User: The target is a DUF222 domain-containing protein from Paracoccus.

Target sequence: MSVHDEAILRMLAQMDARQARIEAMLAQVIGGGKASVEHDLVQQVADLTAGEWFAARELWATIGEMRTAAEATGEPVPDIAQAFDDLGLASTKSLGRWLAVQDPAVVQRTEKTRDGLLWRVVTLAG

Starting minibinder: MTAREKLARLKEEERQAEEEFLREFYAAGGLGSPEGKRIYFRYFIKKARLQRRIAKYERLIAA

A model of the two together, with the target as the first chain:
């Protein structure tokens, strides 16, 4: 085995270790970014709904219509729709579960109504 | 109020809601503004709930 072979293997090991550290740092940033995205999404929903009571399907459908409208006019995807994607909220069901795990003082719910289970988002900063 | 009368009233509410929405939405700057987004959300929910009630009475009349 040549001296060059040993140097190459050592360099690759160093690159691999550096890559692992970078991946670990990115995982922390992404994890912290998810918490910030979650906080921002709660605020964005509060801003959009403006204290109105809504069913999860109604919010889901509204976001879908906003995406469609943006595509039709060549506008960027709305921030709230991007936040849904970032958090993996891909259905009415997953959105409902996400609403249910939020702080009940911020994301309030009713008993079942004619329009289903209703939600209201109220921020404490407000 | 009969089912036919209720249906007619709901259809008129839908027409009026759309007319008001179009006026307010474009005046607010459409989806490009936060107010436009709020107006859109309120209208979309109102429209969906009206359309569900309209469908209910259309079924009752057809039965």

Advisor: All structures and binding changes here are computational predictions, not experimental observations.

User: What would you expect Ala48→Leu in the binder to do to binding?

Advisor: Probably strengthen it. Ala48, on the binder's second helix, makes no steady target contact, whereas leucine reaches the target's Glu58, whose carbon stem offers a plausible packing surface. The binder's Arg49 also gains a hydrogen bond to the backbone of the target's Trp53. This variant becomes the working design.

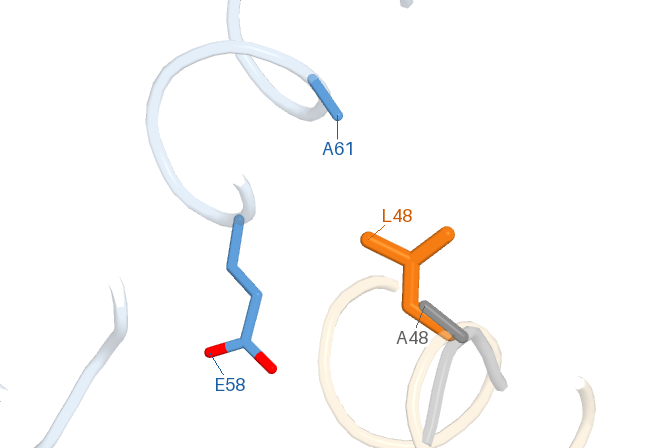
Ala48→Leu beside Glu58 and Ala61, with the old side chain gray, the new one orange and target residues blue. Dashes in these pictures mark polar contacts in a single prediction; a bond that most other predictions lack is treated as absent in the text.

User: Does Ile45→Tyr leave the binder binding better or worse than the working design?

Advisor: Far worse, by prediction. Ile45, on the same helix, rests against the target's Glu58. With tyrosine, no reliable bound arrangement emerges, so its contacts are unknown. The long, rigid ring may be too bulky here. Ile45 stays.

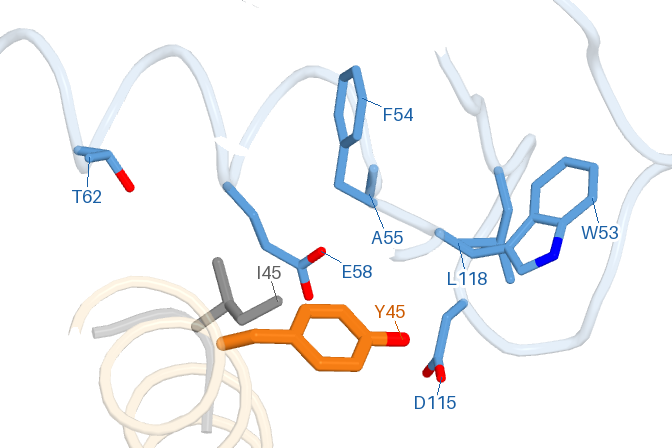
Ile45→Tyr with nearby target residues, including Phe54, Glu58 and Thr62.

User: Does Phe41→Ile improve binding, or is it a liability?

Advisor: It's a large predicted liability. Phe41, on the second helix, nestles among the target's Leu48, Thr49, Phe54, Leu59 and Thr62, and the isoleucine variant cannot be placed confidently on the target. Isoleucine is also hydrophobic, so this patch seems to need the ring's size and shape as well. Phe41 stays.

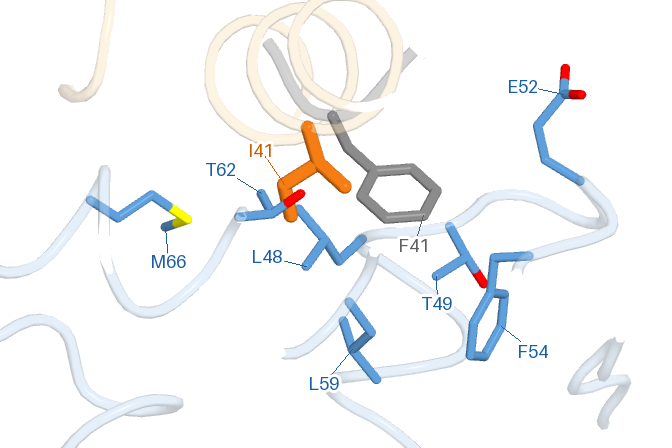
Phe41→Ile laid onto the earlier design's pose, among target residues including Leu48, Phe54, Leu59 and Thr62.

User: What should Lys37→Gln do to the strength of binding?

Advisor: Probably strengthen it. Both side chains, early in the second helix, lie against the target's Met66, and the binder's Arg38 loses its contact with the target's Ala50. A neutral amide may suit the nonpolar methionine better than a charge does, though the contacts don't establish that. Gln37 joins Leu48 in the working design.

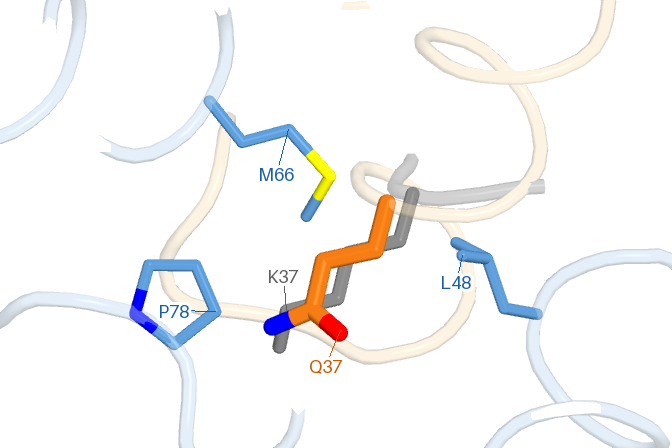
Lys37→Gln near the target's Leu48, Met66 and Pro78.

User: Tell me whether Arg9→Gln makes binding better or worse.

Advisor: Neither; predicted binding looks about equal. Position 9, on the first helix, has no steady target contact with either residue. A salt bridge appears between the binder's Arg42 and the target's Glu52, without evident benefit. The working design keeps Arg9.

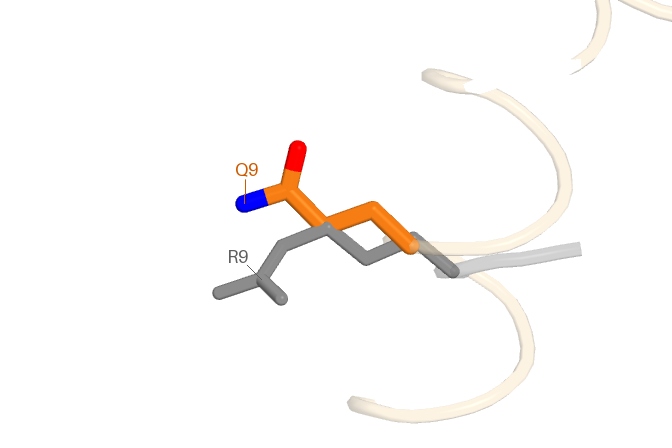
Arg9→Gln, with no target residue close enough to draw.

User: Is Leu48→Asn an improvement or a liability?

Advisor: A liability, in the prediction. Leucine packs against the target's Glu58, which the shorter, polar asparagine only grazes. The binder's Tyr40 loses contact with the target's Met66, and Phe44 with Thr62 and Glu65. New contacts, from the binder's Phe44 to Glu58 and Ile45 to Phe54, apparently don't compensate. Leu48 stays.

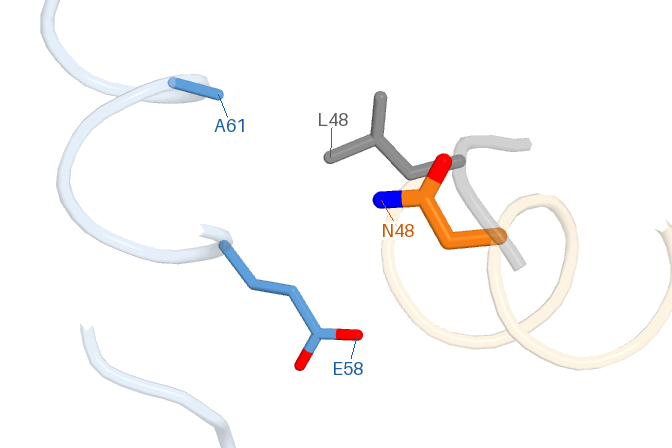
Leu48→Asn beside the target's Glu58 and Ala61.

User: What effect would you expect from Arg38→Gly?

Advisor: Probably much weaker binding. Arg38, on the second helix, lies along the target's Asp47 and Leu48, while glycine hardly reaches that leucine. Glycine also tends to destabilize helices, so both lost packing and a looser helix could contribute. Arg38 stays.

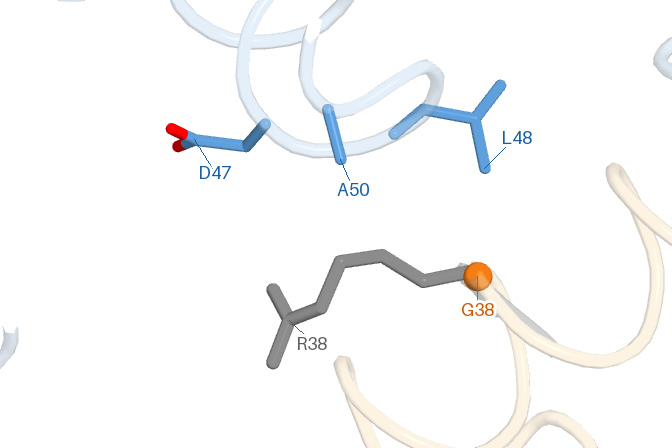
Arg38→Gly near the target's Asp47, Leu48 and Ala50.

User: With Tyr40→Phe, is binding better or worse than in the working design?

Advisor: Better, as modelled. Both rings, on the second helix, pack against the target's Thr62, Glu65 and Met66, so the contacts alone don't explain the gain. Only the hydroxyl is removed, and it may be costly to shield that polar group from water here. The working design now carries Gln37, Phe40 and Leu48.

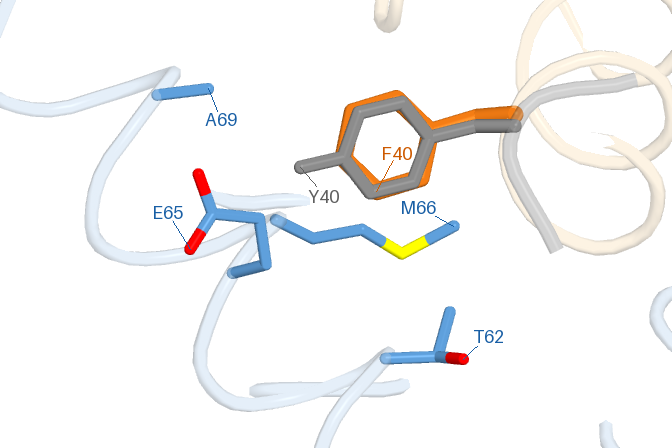
Tyr40→Phe beside the target's Thr62, Glu65, Met66 and Ala69.

User: Does Lys56→His help binding or hinder it?

Advisor: Neither; it's predicted to be neutral. Position 56 lies farther along the second helix, where neither lysine nor histidine holds a contact with the target. Lys56 stays.

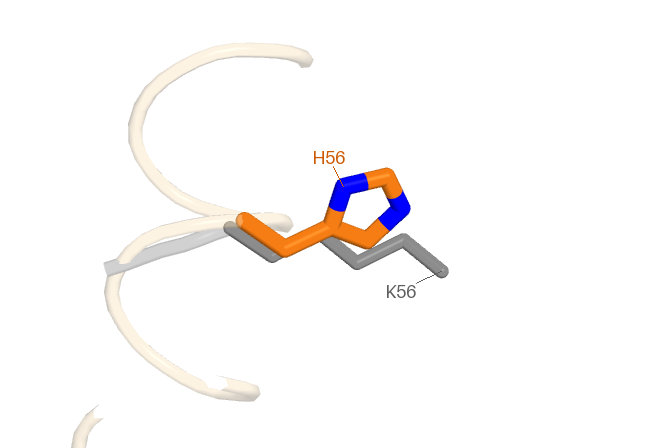
Lys56→His, with no target residue within drawing distance.

User: What would you expect Phe41→Gln to do, if anything?

Advisor: Probably weaken binding greatly. In the working design the ring touches the target's Leu48, Thr49, Glu52, Phe54, Leu59 and Thr62. Glutamine, like isoleucine, yields no trustworthy complex. A flexible, polar side chain is presumably a poor substitute for a broad ring on this largely hydrophobic patch. Phe41 stays.

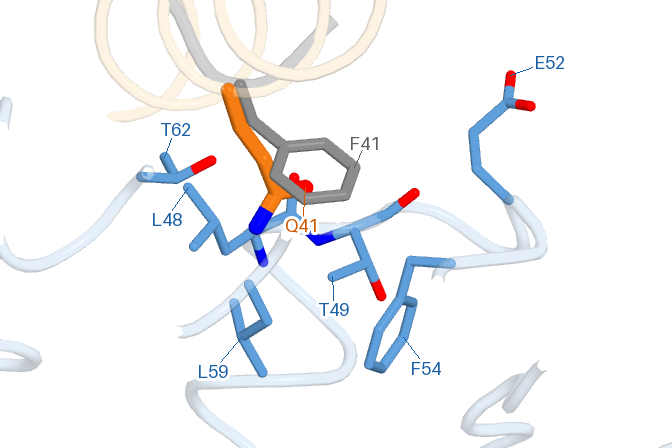
Phe41→Gln laid onto the earlier design's pose, among target residues including Leu48, Phe54, Leu59 and Thr62.

User: Does Tyr26→Glu leave binding better or worse?

Advisor: Neither; computed binding is about the same. Swapping a ring for an acid is a big chemical change, but neither residue steadily engages the target from this spot on the first helix. Tyr26 stays.

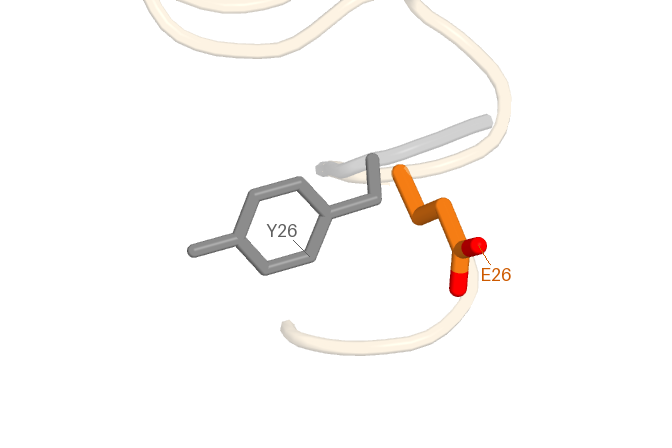
Tyr26→Glu, with no target residue near enough to show.

User: Does Gln51→Glu improve binding, or is it a liability?

Advisor: Neither; the prediction is neutral. Although position 51 is on the second helix, it makes no lasting target contact before or after, so the added charge seems to have little to act on. Gln51 stays.

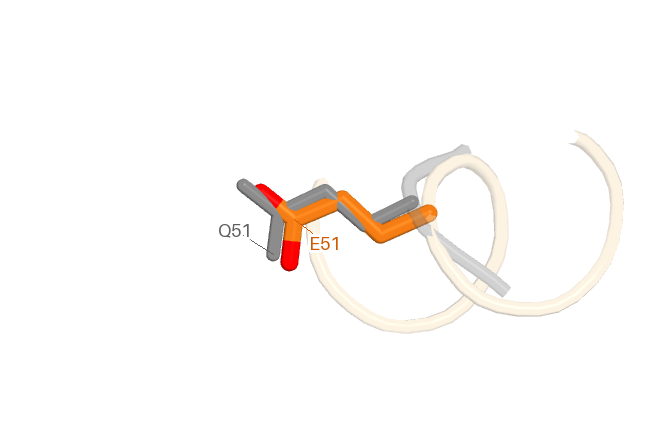
Gln51→Glu, with no target residue close enough to draw.

User: How would you expect Arg49→Met to affect binding?

Advisor: It probably weakens it. Arg49, on the second helix, forms a salt bridge with the target's Glu58 and a hydrogen bond to the backbone of Trp53. Methionine is long and flexible too, but has no charge or side-chain hydrogen-bond donor, and keeps no steady contact. Arg49 stays.

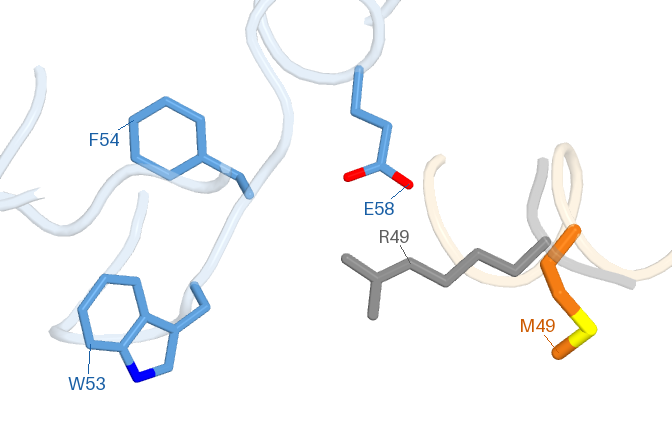
Arg49→Met near the target's Trp53, Phe54 and Glu58.

User: Tell me whether Leu48→Ile binds better or worse than the working design.

Advisor: Neither; the two are predicted to bind about equally. Isoleucine packs against the target's Glu58 as leucine does, suggesting that nonpolar bulk matters more here than exact branching. Leu48 stays.

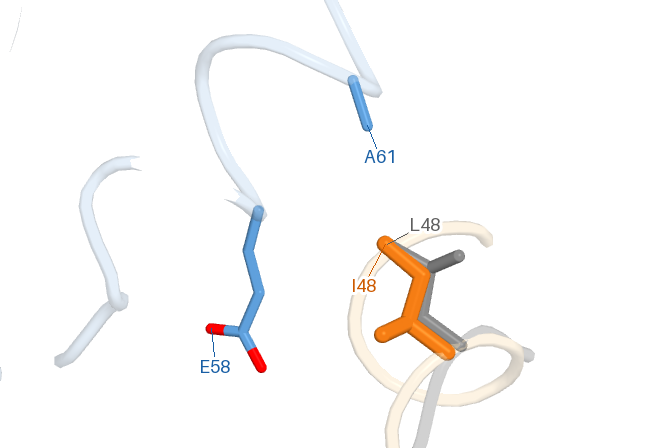
Leu48→Ile beside the target's Glu58 and Ala61.

User: Is Phe40→Gln a benefit or a liability?

Advisor: A predicted liability. Phenylalanine sits firmly against the target's Thr62, Glu65 and Met66, which glutamine merely brushes. The binder's Ile45 gains contact with the target's Phe54, apparently too little to make up for it. Together with the tyrosine result, this suggests that position 40 prefers a nonpolar side chain. Phe40 stays.

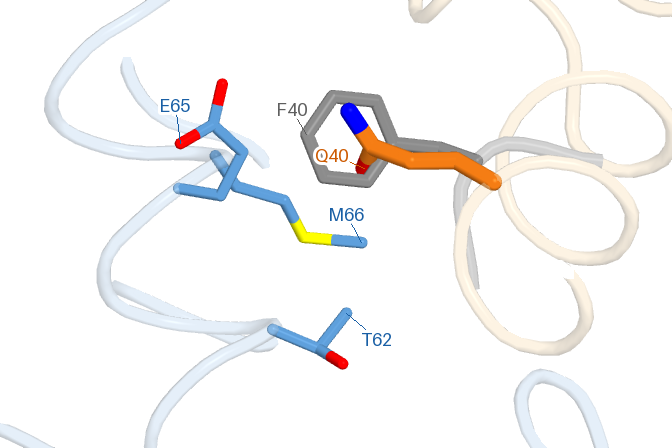
Phe40→Gln beside the target's Thr62, Glu65 and Met66.

User: What should Arg49→Tyr do to binding strength?

Advisor: Probably weaken it sharply. Tyrosine keeps neither the salt bridge to the target's Glu58 nor the hydrogen bond to Trp53, and finds no steady contact of its own. The binder's Leu48 also comes away from Glu58, which may explain why the predicted loss is larger than with methionine. Arg49 stays.

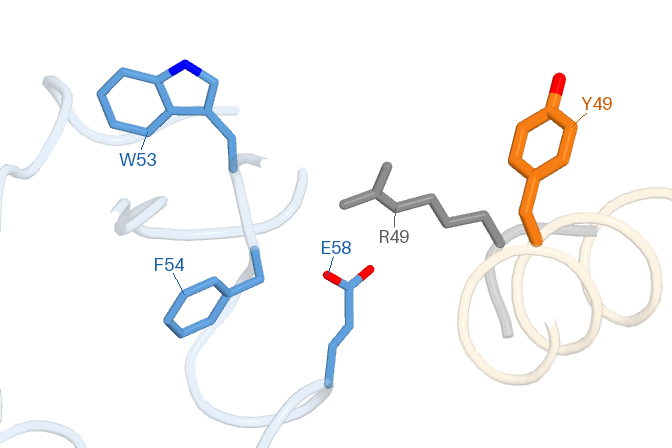
Arg49→Tyr near the target's Trp53, Phe54 and Glu58.

User: Does Leu48→Phe leave binding better or worse?

Advisor: Neither; modelled binding looks about equal. The ring keeps leucine's contact with the target's Glu58 and extends to Ala61 and Thr62, while the binder's Phe40 picks up the target's Ala69. However, the binder's Phe44 loses Ala61 and Thr62, so the ring seems mostly to take over a neighbor's surface. Leu48 stays.

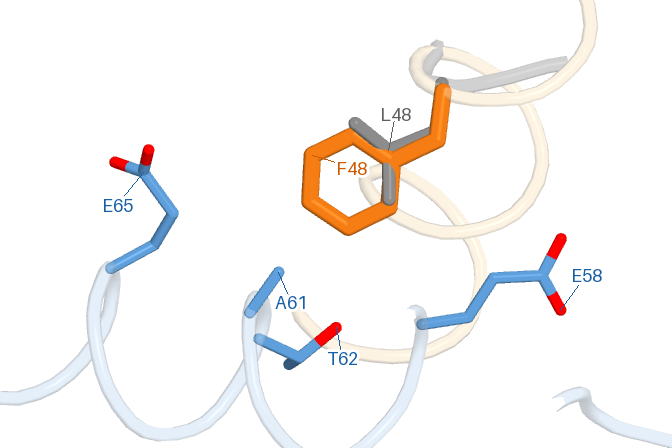
Leu48→Phe beside the target's Glu58, Ala61, Thr62 and Glu65.

User: Does Phe40→Leu improve binding, or is it a liability?

Advisor: Neither; it's neutral in the prediction. Leucine retains the target's Thr62 and Glu65 but loses Met66. Elsewhere, the binder's Leu31 gains contact with the target's Pro78, and Arg38 loses the target's Asp47. Position 40 therefore seems to need hydrophobic packing more than an aromatic ring. Phe40 stays.

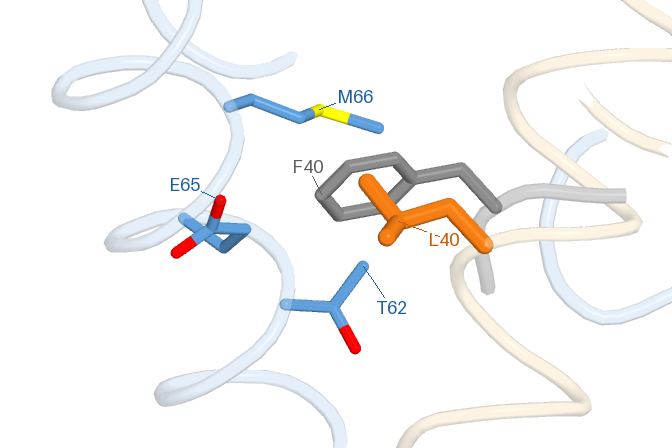
Phe40→Leu beside the target's Thr62, Glu65 and Met66.

User: Which design is best overall?

Advisor: The working design with Lys37→Gln + Tyr40→Phe + Ala48→Leu. It is predicted to bind far better than the starting design, and its interface is modelled with confidence.

Final sequence: MTAREKLARLKEEERQAEEEFLREFYAAGGLGSPEGQRIFFRYFIKKLRLQRRIAKYERLIAA

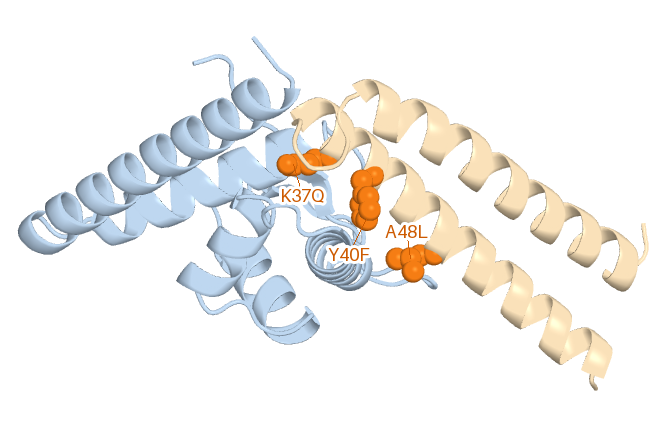
The whole final complex, with the target pale blue, the binder pale orange and the side chains that differ from the start as orange spheres.

User: What does this target want from a binder?

Advisor: The predictions favor a helix with a hydrophobic face and an arginine toward each end of it. At its center, the binder's Phe41 covers the patch around the target's Leu48, Phe54 and Leu59. Binder positions 40 and 48 favor sizable nonpolar side chains: phenylalanine or leucine at 40, against the target's Thr62 and Glu65, and leucine, isoleucine or phenylalanine at 48, against Glu58. Compact isoleucine suits position 45, and glutamine is preferred to lysine at 37, beside the target's Met66.

The binder's Arg38 supplies packing against the target's Asp47 and Leu48, while Arg49 pairs with Glu58 and hydrogen-bonds to the Trp53 backbone. The binder's Phe44 and loop residue Leu31 also pack against the target, and its Arg52 sits near the target's like-charged Arg57, but these trials leave their preferences untested.

The predictions argue against isoleucine or glutamine at binder position 41, tyrosine at 45, glycine at 38, methionine or tyrosine at 49, tyrosine or glutamine at 40, and alanine or asparagine at 48. The replacements tried at 9, 26, 51 and 56, which lack steady target contacts, leave predicted binding about the same.